Interviewer: What surface of the target does the binder cover?

Designer: Mostly strands and loops near the start of an excalibur calcium-binding domain-containing protein from Erysipelothrix, possibly one domain of the full protein. The 70-residue minibinder lays two helices over this surface and pairs its own strand with one of the target's. Every structure here, and every gain, loss or tie, is a computed estimate, not a measurement.

Interviewer: The target sequence is MHTEEKVVLNETPFENIEETDDSLLESESYQKQVGKIGIDETRKQLVYRDDSLYKESIISKKNLQPKTDAIWVKGTKPIPLTPTIQATLAVESVNQAFAKTEVKSEYYKNCTELRKVYPSSVGSDHAAYRLPLDRDRDGWACEAKGN

The starting binder is SERRRSEEVNRRVEEFLERRSERMEAAQERMYKAMRSGGGKNAKEAQRRIQRMMQQMYNYRQRVIVVRRS

Predicted starting complex, target first:
């Protein structure tokens, strides 16, 4: 008859939460809370008789770390316009709009890329998304790979 | 001997937790730096990496460390 101790660690993923704040400029966006996974420890005693499990019992349970969600605050305050600032924003907006238009009017190389758009959970919501990505290379959206 | 085994189990658990924490902190730090530098592709890529780490954790919710005692 011999005994073993089994240590089981249970992890709980944290969520990544986005909040908006219209009193902040986008450049003032910040991470309000750092995410930490939850970790629980369970220790079990296993008693064996003739190499067969005879008894299994819980020795202890301990929360080693509570889950903390990550919180990111996105500034949404409009920028006041002045001639100089307006000209600067126009250039930057053209670049950003050009990047979104660089989603290329939704030009797609193939159906794999189309699936990436649906629900292009990643790139399709972002202006820099483009279809030549296909075939598993950036994973999914378009792919069943579910990357 | 049993004290030595118990200390070894505790050390293994602590090493696992430390490595896990370091990886998670590094991923979040990359995302934070990317967001502060104007976002864009680098910020989206950092978000995807964190999302994949969370998905893997969701699929593999338990880690088992077994130490034999007699």
């Amino acid at each position: 008859m011999h005994t073993e101790e089994k240590v089981v660690l249970n992890e709980t993923p944290f969520e990544n939460i986005e909040e908006t704040d219209d009193s902040l400029l986008e450049s003032e966006s910040y991470q309000k809370q750092v995410g930490k996974i939850g970790i629980d420890e369970t220790r079990k005693q296993l008693v064996y008789r003739d190499d067969s499990l005879y008894k299994e019992s819980i020795i202890s349970k301990k929360n080693l770390q509570p889950k903390t969600d990550a919180i990111w605050v996105k500034g949404t305050k409009p920028i006041p316009l002045t001639p100089t600032i307006q000209a600067t924003l126009a250039v930057e907006s053209v670049n950003q709009a050009f990047a979104k238009t660089e989603v290329k009017s939704e030009y797609y190389k193939n159906c794999t890329e189309l699936r990436k758009v649906y629900p292009s959970s990643v790139g399709s919501d972002h202006a820099a998304y483009r279809l030549p990505l296909d075939r598993d290379r950036d994973g999914w959206a378009c792919e069943a790979k579910g990357n | 001997s049993e004290r030595r085994r118990s200390e070894e189990v505790n050390r293994r658990v602590e090493e696992f937790l430390e490595r896990r924490s370091e990886r998670m902190e590094a991923a979040q730090e990359r995302m934070y730096k990317a967001m502060r530098s104007g976002g864009g592709k680098n910020a989206k890529e950092a978000q995807r990496r964190i999302q994949r780490m969370m998905q893997q954790m969701y699929n593999y919710r338990q880690r088992v460390i077994v130490v034999r005692r007699s």

Mutations are always in the binder, and each variant is compared with the working design, the best so far. Take K41R, Q47M and V67I. K41 has no steady contact, Q47 grazes target N16, and V67 grazes target E4 and E5. I only have budget for improvements. Does this qualify?

Designer: It doesn't; predicted binding goes down. The variant has no reliable placement on the target, and the slight original contacts don't tell us which mutation is responsible.

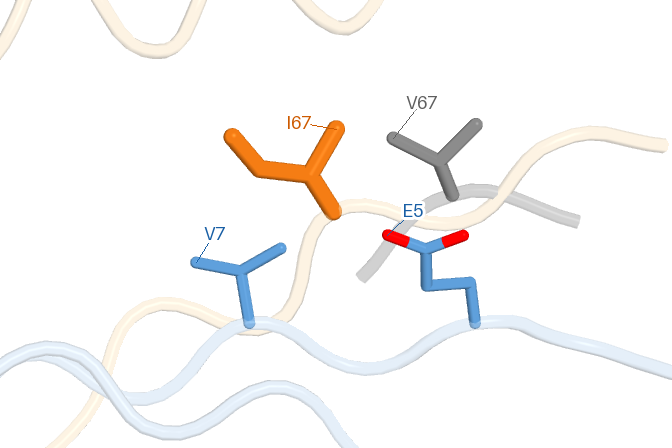
V67I near target E5 and V7, overlaid on the earlier pose, with the old side chain gray, the new one orange and target residues blue. These views use one predicted model apiece and draw its polar contacts as dashes; the discussion ignores those that don't recur across predictions.

Interviewer: R20, in the first helix, forms a salt bridge with target E11. Does R20E reduce binding?

Designer: Yes, it is predicted to, and the binder's position becomes uncertain. Glutamate probably turns an attraction into a repulsion between two negative charges.

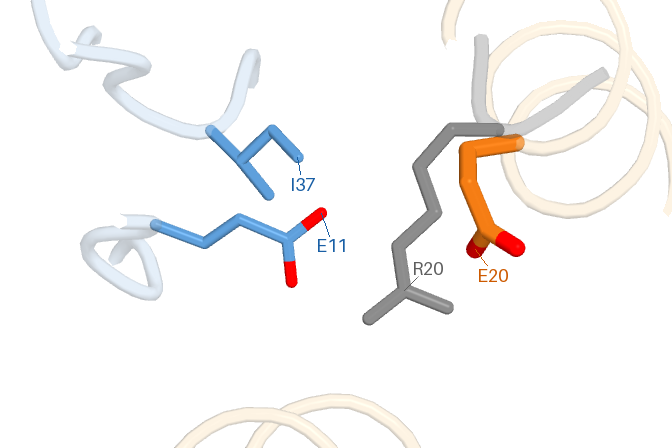
R20E with target E11 and I37, overlaid on the earlier pose.

Interviewer: Further along that helix, Q28 rests against target F14 and G35 and hydrogen-bonds to target Q31 and the G35 backbone. Could you tell me whether Q28I is likely to hurt?

Designer: Yes, it likely hurts a lot, and no dependable pose emerges. Isoleucine has no amide to make those hydrogen bonds, which may leave the target's polar groups without a partner.

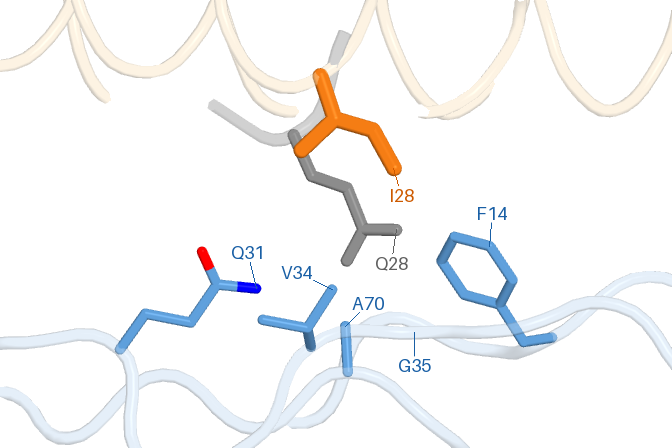
Q28I beside target F14, Q31 and G35.

Interviewer: Q28V changes the same glutamine, here with R48Q and V66I. R48 has no steady contact, and V66 brushes target E5 and K6. I'm worried this might wreck binding. Should I be?

Designer: Yes, binding is predicted to worsen sharply, again without a trustworthy pose. Valine isn't tested alone, but like isoleucine it is branched and nonpolar, which fits a need for glutamine's hydrogen bonds.

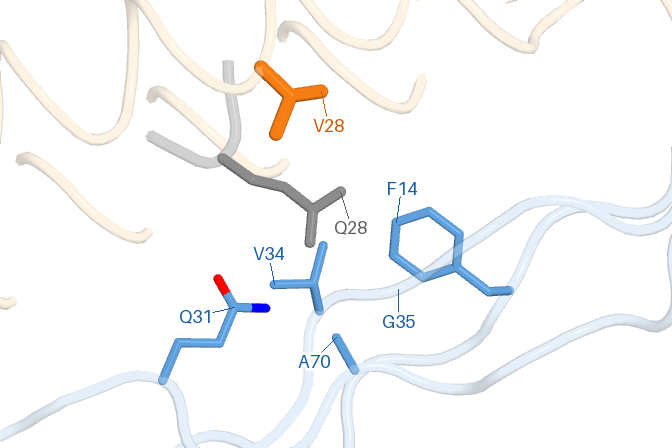
Q28V beside target F14, Q31 and G35.

Interviewer: Consider S6E, E25D and R61N. S6 and E25, in the first helix, have no steady contacts, while loop residue R61 makes a backbone hydrogen bond with target E11. Would ordering this give me a better binder?

Designer: Yes, a better one by prediction, so it becomes the working design. Binder E6 forms a salt bridge with target R43, D25 brushes target V34 and K36, and N61 keeps the backbone bond. Binder M31 and M35 also gain contacts with target W72 and S29, respectively. The new charge pair may help, but the three mutations share the credit.

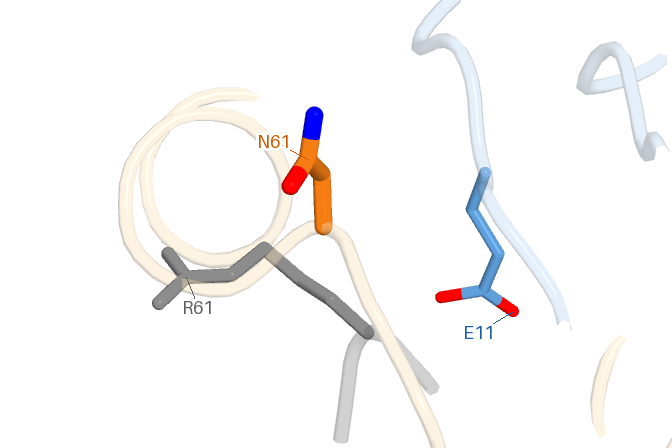
R61N next to target E11.

Interviewer: N42, in the second helix, has no regular partner on the target. Which direction does binding move with N42D?

Designer: Nowhere much; predicted binding stays about flat, so we keep N42. The aspartate lies near target D125, a like charge, while binder R30 gains contact with target W140. The two effects may offset each other.

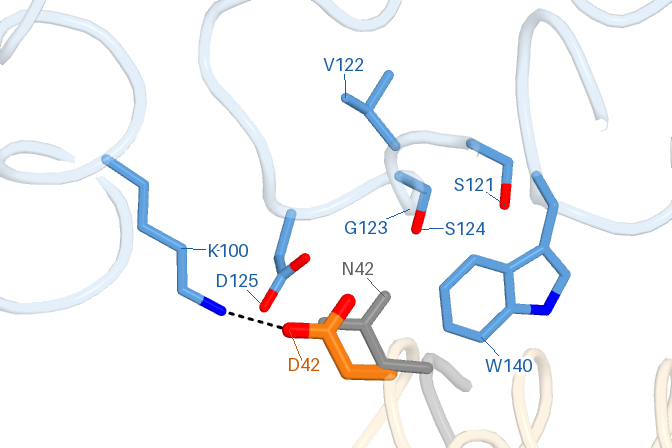
N42D with target residues including D125 and W140.

Interviewer: At the binder's tail, V66 brushes target E5 and K6, V67 brushes target E4 and E5, and S70 brushes target T3. Do V66A, V67A and S70R together earn a place in my budget?

Designer: They don't; predicted binding falls steeply, with no convincing placement. Valine favors strands more than alanine does, so the binder's strand may be destabilized, though S70R could also contribute.

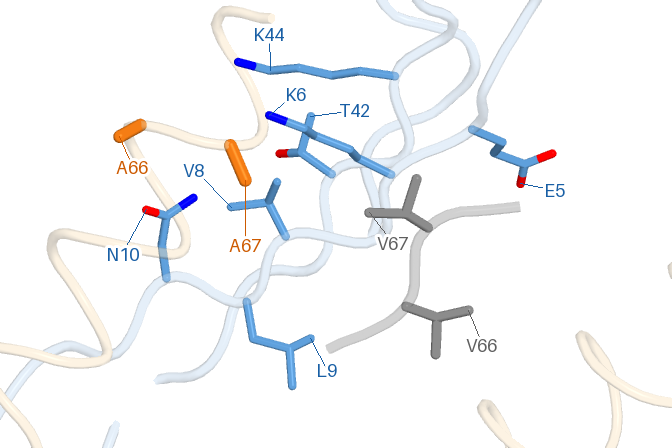
V66A and V67A with target residues including E5 and K6, overlaid on the earlier pose.

Interviewer: R68, on that strand, only skims target T3 and E4. Does R68E reduce binding?

Designer: Yes, the prediction is weaker binding. The glutamate still skims both, plus target H2, so contacts explain little. A negative charge may be unwelcome near target E4 and E5.

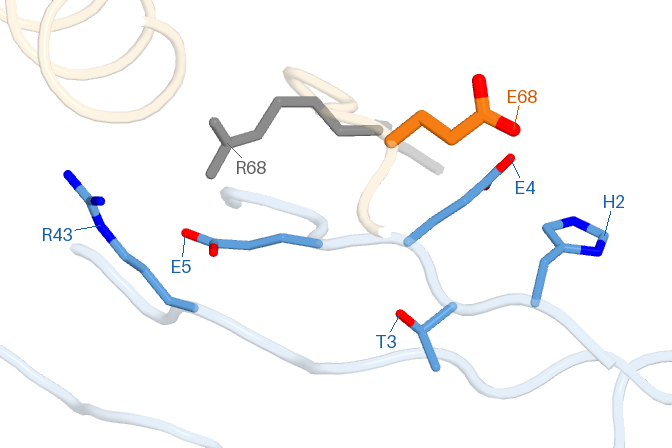
R68E near target H2, T3, E4 and E5.

Interviewer: Binder E6 has its salt bridge to target R43, K41 has no steady contact, and Q47 grazes target N16. Are E6D, K41L and Q47L likely to hurt the interaction?

Designer: Yes, they likely hurt it badly, and the pose becomes unreliable. The shorter aspartate might not reach target R43, or the leucines might expose greasy surface. This variant can't separate those possibilities.

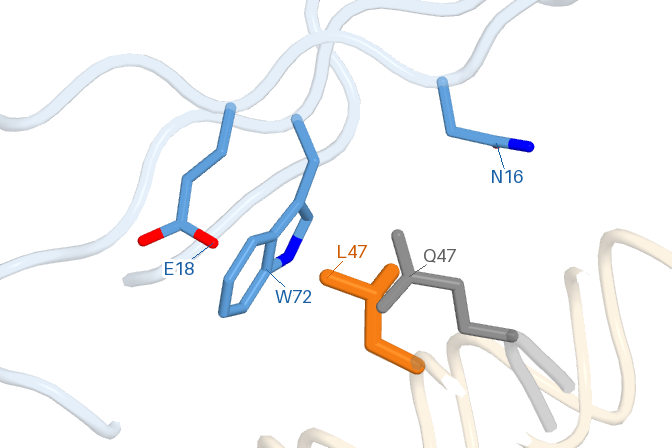
Q47L with target N16, E18 and W72.

Interviewer: M57, in the second helix, lies against target E11, T12, P13 and I37. Strand residue Q62 touches target V8 and N10 and hydrogen-bonds to the latter. Should I worry about M57L with Q62E?

Designer: Yes, binding is predicted to worsen. L57 has no steady contact, and E62 keeps only target V8. The binder shifts, with its M54 leaving target P13, although its Y58 and R68 find new contacts. Losing either methionine's reach or glutamine's hydrogen bond could account for the drop.

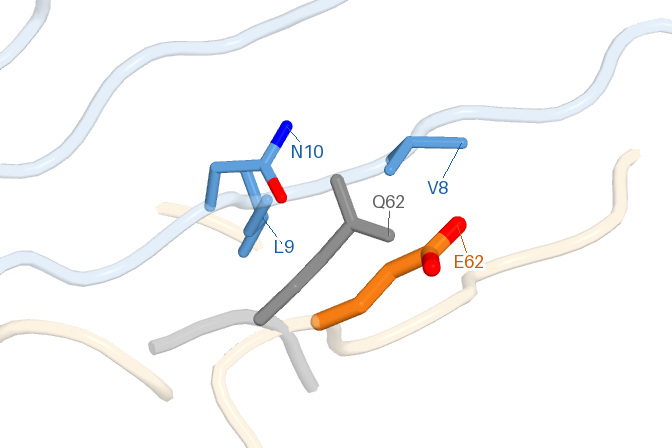
Q62E beside target V8, L9 and N10.

Interviewer: D25 brushes target V34 and K36, Y58 sits on target P13 and hydrogen-bonds to target E15, and V64 touches target K6. Would ordering D25E, Y58E and V64E give me a better binder?

Designer: No, the model gives a roughly equivalent one, and the working design stays. Binder E64 adds a salt bridge to target K6, but E25 loses its light contacts and E58 keeps only target P13. Gains and losses may cancel.

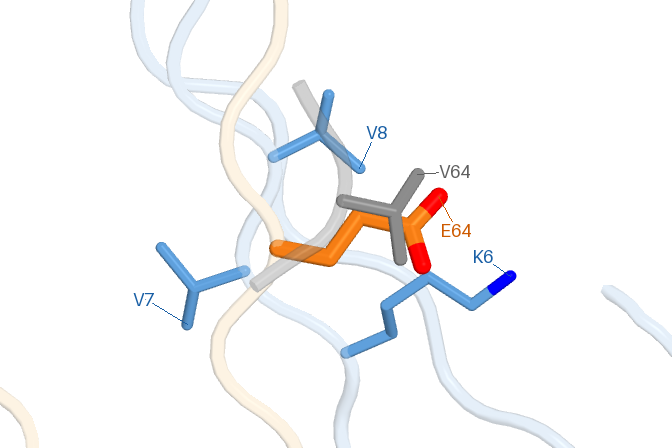
V64E beside target K6, V7 and V8.

Interviewer: R63 pairs with target L9 through a backbone hydrogen bond. Which way does binding move with R63Q?

Designer: Downward, in the prediction. Q63 only grazes target V8 and L9, and the backbone bond is gone, as is the one from binder N61 to target E11. Binder Q62 also leaves target V8. The side chain seems to support strand pairing, perhaps through its positive charge near an acidic stretch of the target.

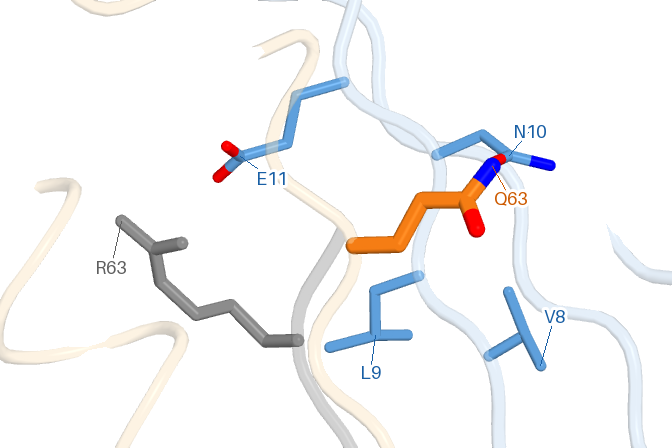
R63Q with target V8, L9, N10 and E11.

Interviewer: R36, late in the first helix, lightly touches target S27 and S29, and S70 brushes target T3. Does R36I with S70N qualify for my budget?

Designer: It doesn't; expected binding goes far down, and the binder has no well-defined position. Isoleucine may suit that polar patch poorly, but such faint contacts don't explain so large a loss, and neither mutation is isolated.

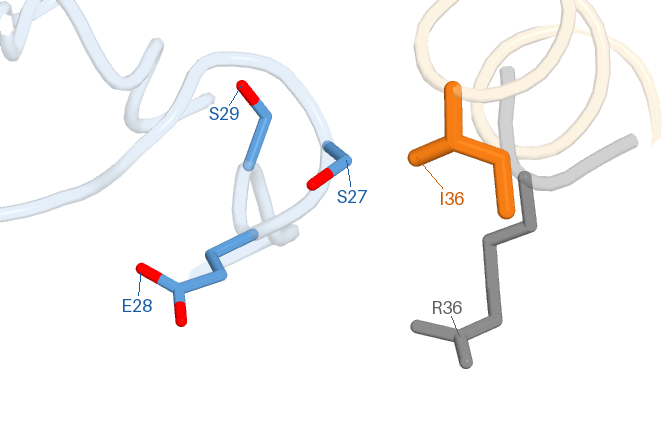
R36I near target S27, E28 and S29.

Interviewer: I50, in the second helix, rests on target F14. Does I50M reduce binding?

Designer: No, it is predicted to increase it, and M50 joins the working design. Methionine keeps target F14 and also reaches target N16. Binder L17 gains target L64, and binder R20 settles against target E11 and I37, although binder M57 loses some packing and N61 its backbone bond. A longer, more flexible side chain probably lets the helices seat better.

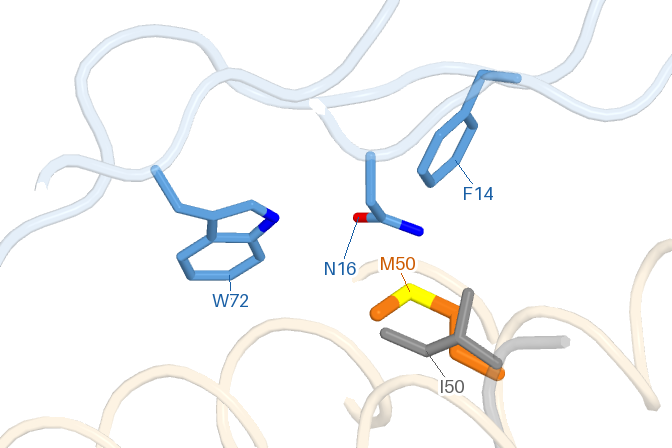
I50M with target F14, N16 and W72, with the old binder overlaid on the new pose.

Interviewer: Q51 grazes target N16, Q56 has no steady contact, and Q62 touches target V8 and hydrogen-bonds to target N10. Could you say whether Q51A, Q56A and Q62M are likely to hurt?

Designer: Yes, they likely do. Neither alanine holds a contact, and M62 retains only target V8. Binder D25 gains a salt bridge to target K36, but binder M24 leaves target F14. Both replacements of Q62 lose the bond to target N10, which suggests it matters, though neither comes alone.

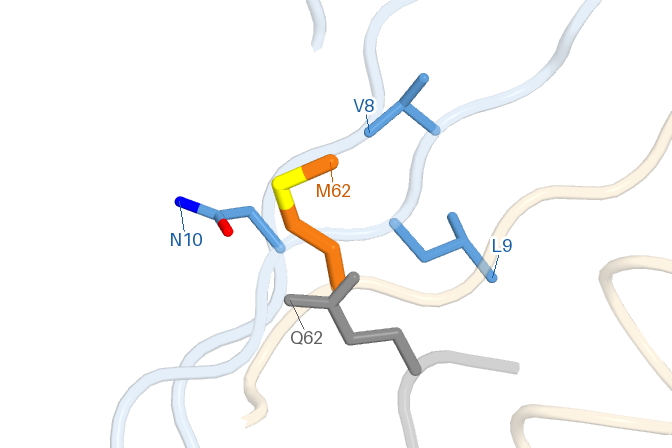
Q62M beside target V8, L9 and N10.

Interviewer: M35 nestles against target S29, W72 and K74, and Y58 sits on target P13. I'm uneasy about M35F with Y58T. Should I be?

Designer: Yes, predicted binding is much worse. F35 keeps only target W72, while T58 touches target P13 and I37. The binder shifts, and its Q28 comes off target F14. A rigid ring may fit poorly where methionine can bend, but Y58T could share the blame.

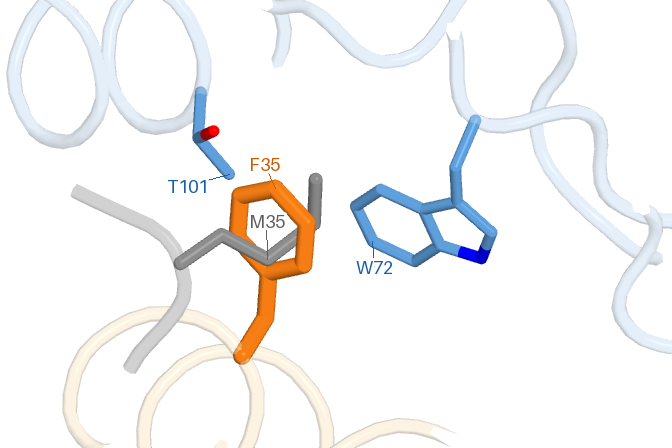
M35F with target W72 and T101.

Interviewer: Q51, in the second helix, has just that glancing contact with target N16. Would ordering Q51Y give me a better binder?

Designer: No, a worse one is predicted. The tyrosine finds no steady partner, and the binder moves. Its M57 gains packing, but its R20, M24 and Q28 lose target I37, F14 and W72, respectively. The contacts don't show why tyrosine causes that shift.

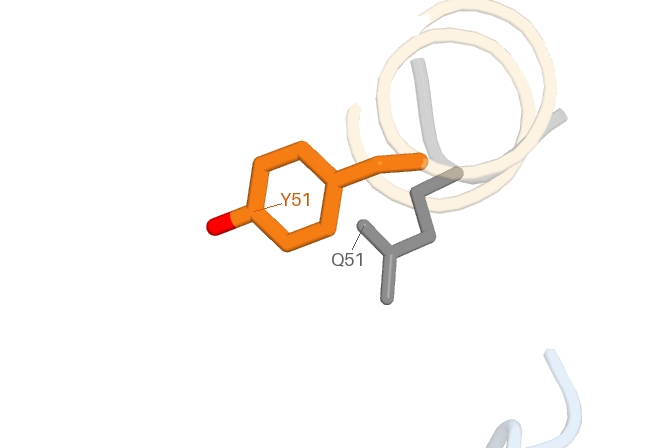
Q51Y, with the old binder overlaid on the new pose and no target residue close enough to draw.

Interviewer: R63 now lies against target L9 as well as bonding to its backbone. Which direction does binding move with R63K?

Designer: It stays about level in the model, so R63 remains. Lysine preserves both contacts. Since glutamine doesn't, a long, positive side chain seems to be what counts.

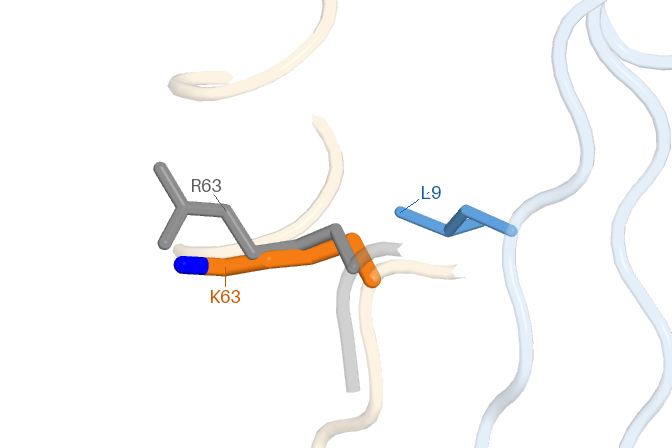
R63K beside target L9, with the old binder overlaid on the new pose.

Interviewer: R20 lies against target E11 and I37 and makes its salt bridge with E11, while Q51 grazes target N16. Does R20K with Q51D qualify as an improvement?

Designer: It qualifies; predicted binding goes up, and both mutations are kept. K20 preserves arginine's contacts, and D51 has no steady partner. Binder M57 regains target P13 and I37, and N61 recovers its backbone bond, though the tail loses contacts with target H2 and T3. Keeping the positive charge fits the R20E result, but the gain can't be assigned to either mutation.

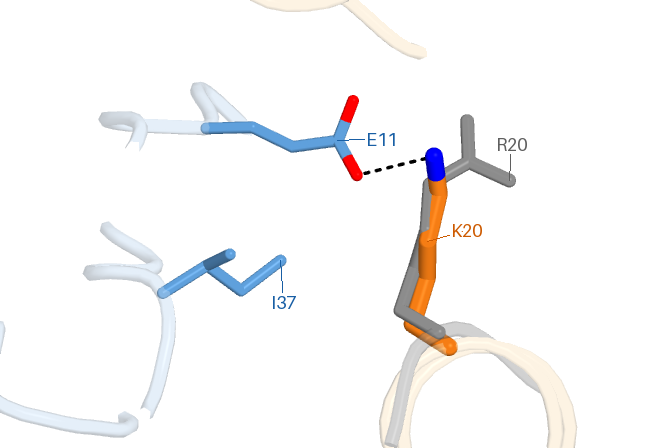
R20K with target E11 and I37, with the old binder overlaid on the new pose.

Interviewer: Which design comes out best overall?

Designer: That one, carrying S6E, R20K, E25D, I50M, Q51D and R61N. It is predicted to bind far better than the start, with a confidently modelled interface, although the salt bridge from binder E6 is no longer among its steady contacts.

Its sequence is SERRREEEVNRRVEEFLERKSERMDAAQERMYKAMRSGGGKNAKEAQRRMDRMMQQMYNYNQRVIVVRRS

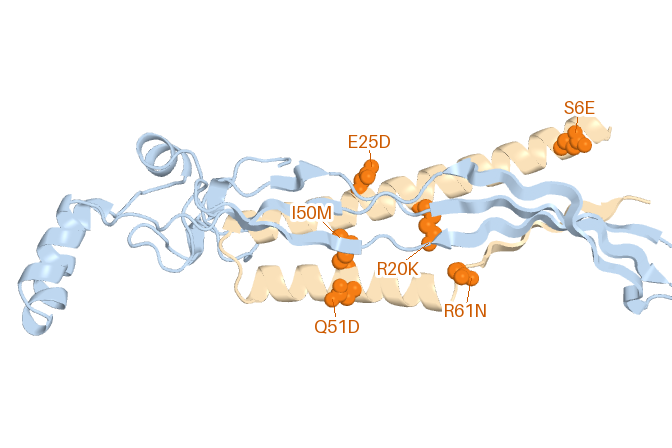
The final complex, with the target pale blue, the binder pale orange and side chains that differ from the start as orange spheres.

Interviewer: So what does this target want from a binder?

Designer: The predictions favor a positive charge at binder position 20, facing target E11, and glutamine at 28, bonding to target Q31 and the G35 backbone. They favor a binder strand paired along target E5 to E11, with arginine or lysine at 63 and probably glutamine at 62.

Nonpolar side chains supply much of the packing. Binder V13 and F16 cover target L9, and binder L17 meets target I39 and L64. Binder methionines 24, 50, 54 and 57 spread over target P13, F14 and I37, while 31 and 35 lie on target W72. Of these, only the methionine at 50 is tested alone.

The predictions argue against glutamate at binder positions 20 or 68, branched nonpolar residues at 28, tyrosine at 51 and glutamine at 63. Less certainly, they discourage replacing M35, R36 or M57, or trimming the strand's valines to alanine.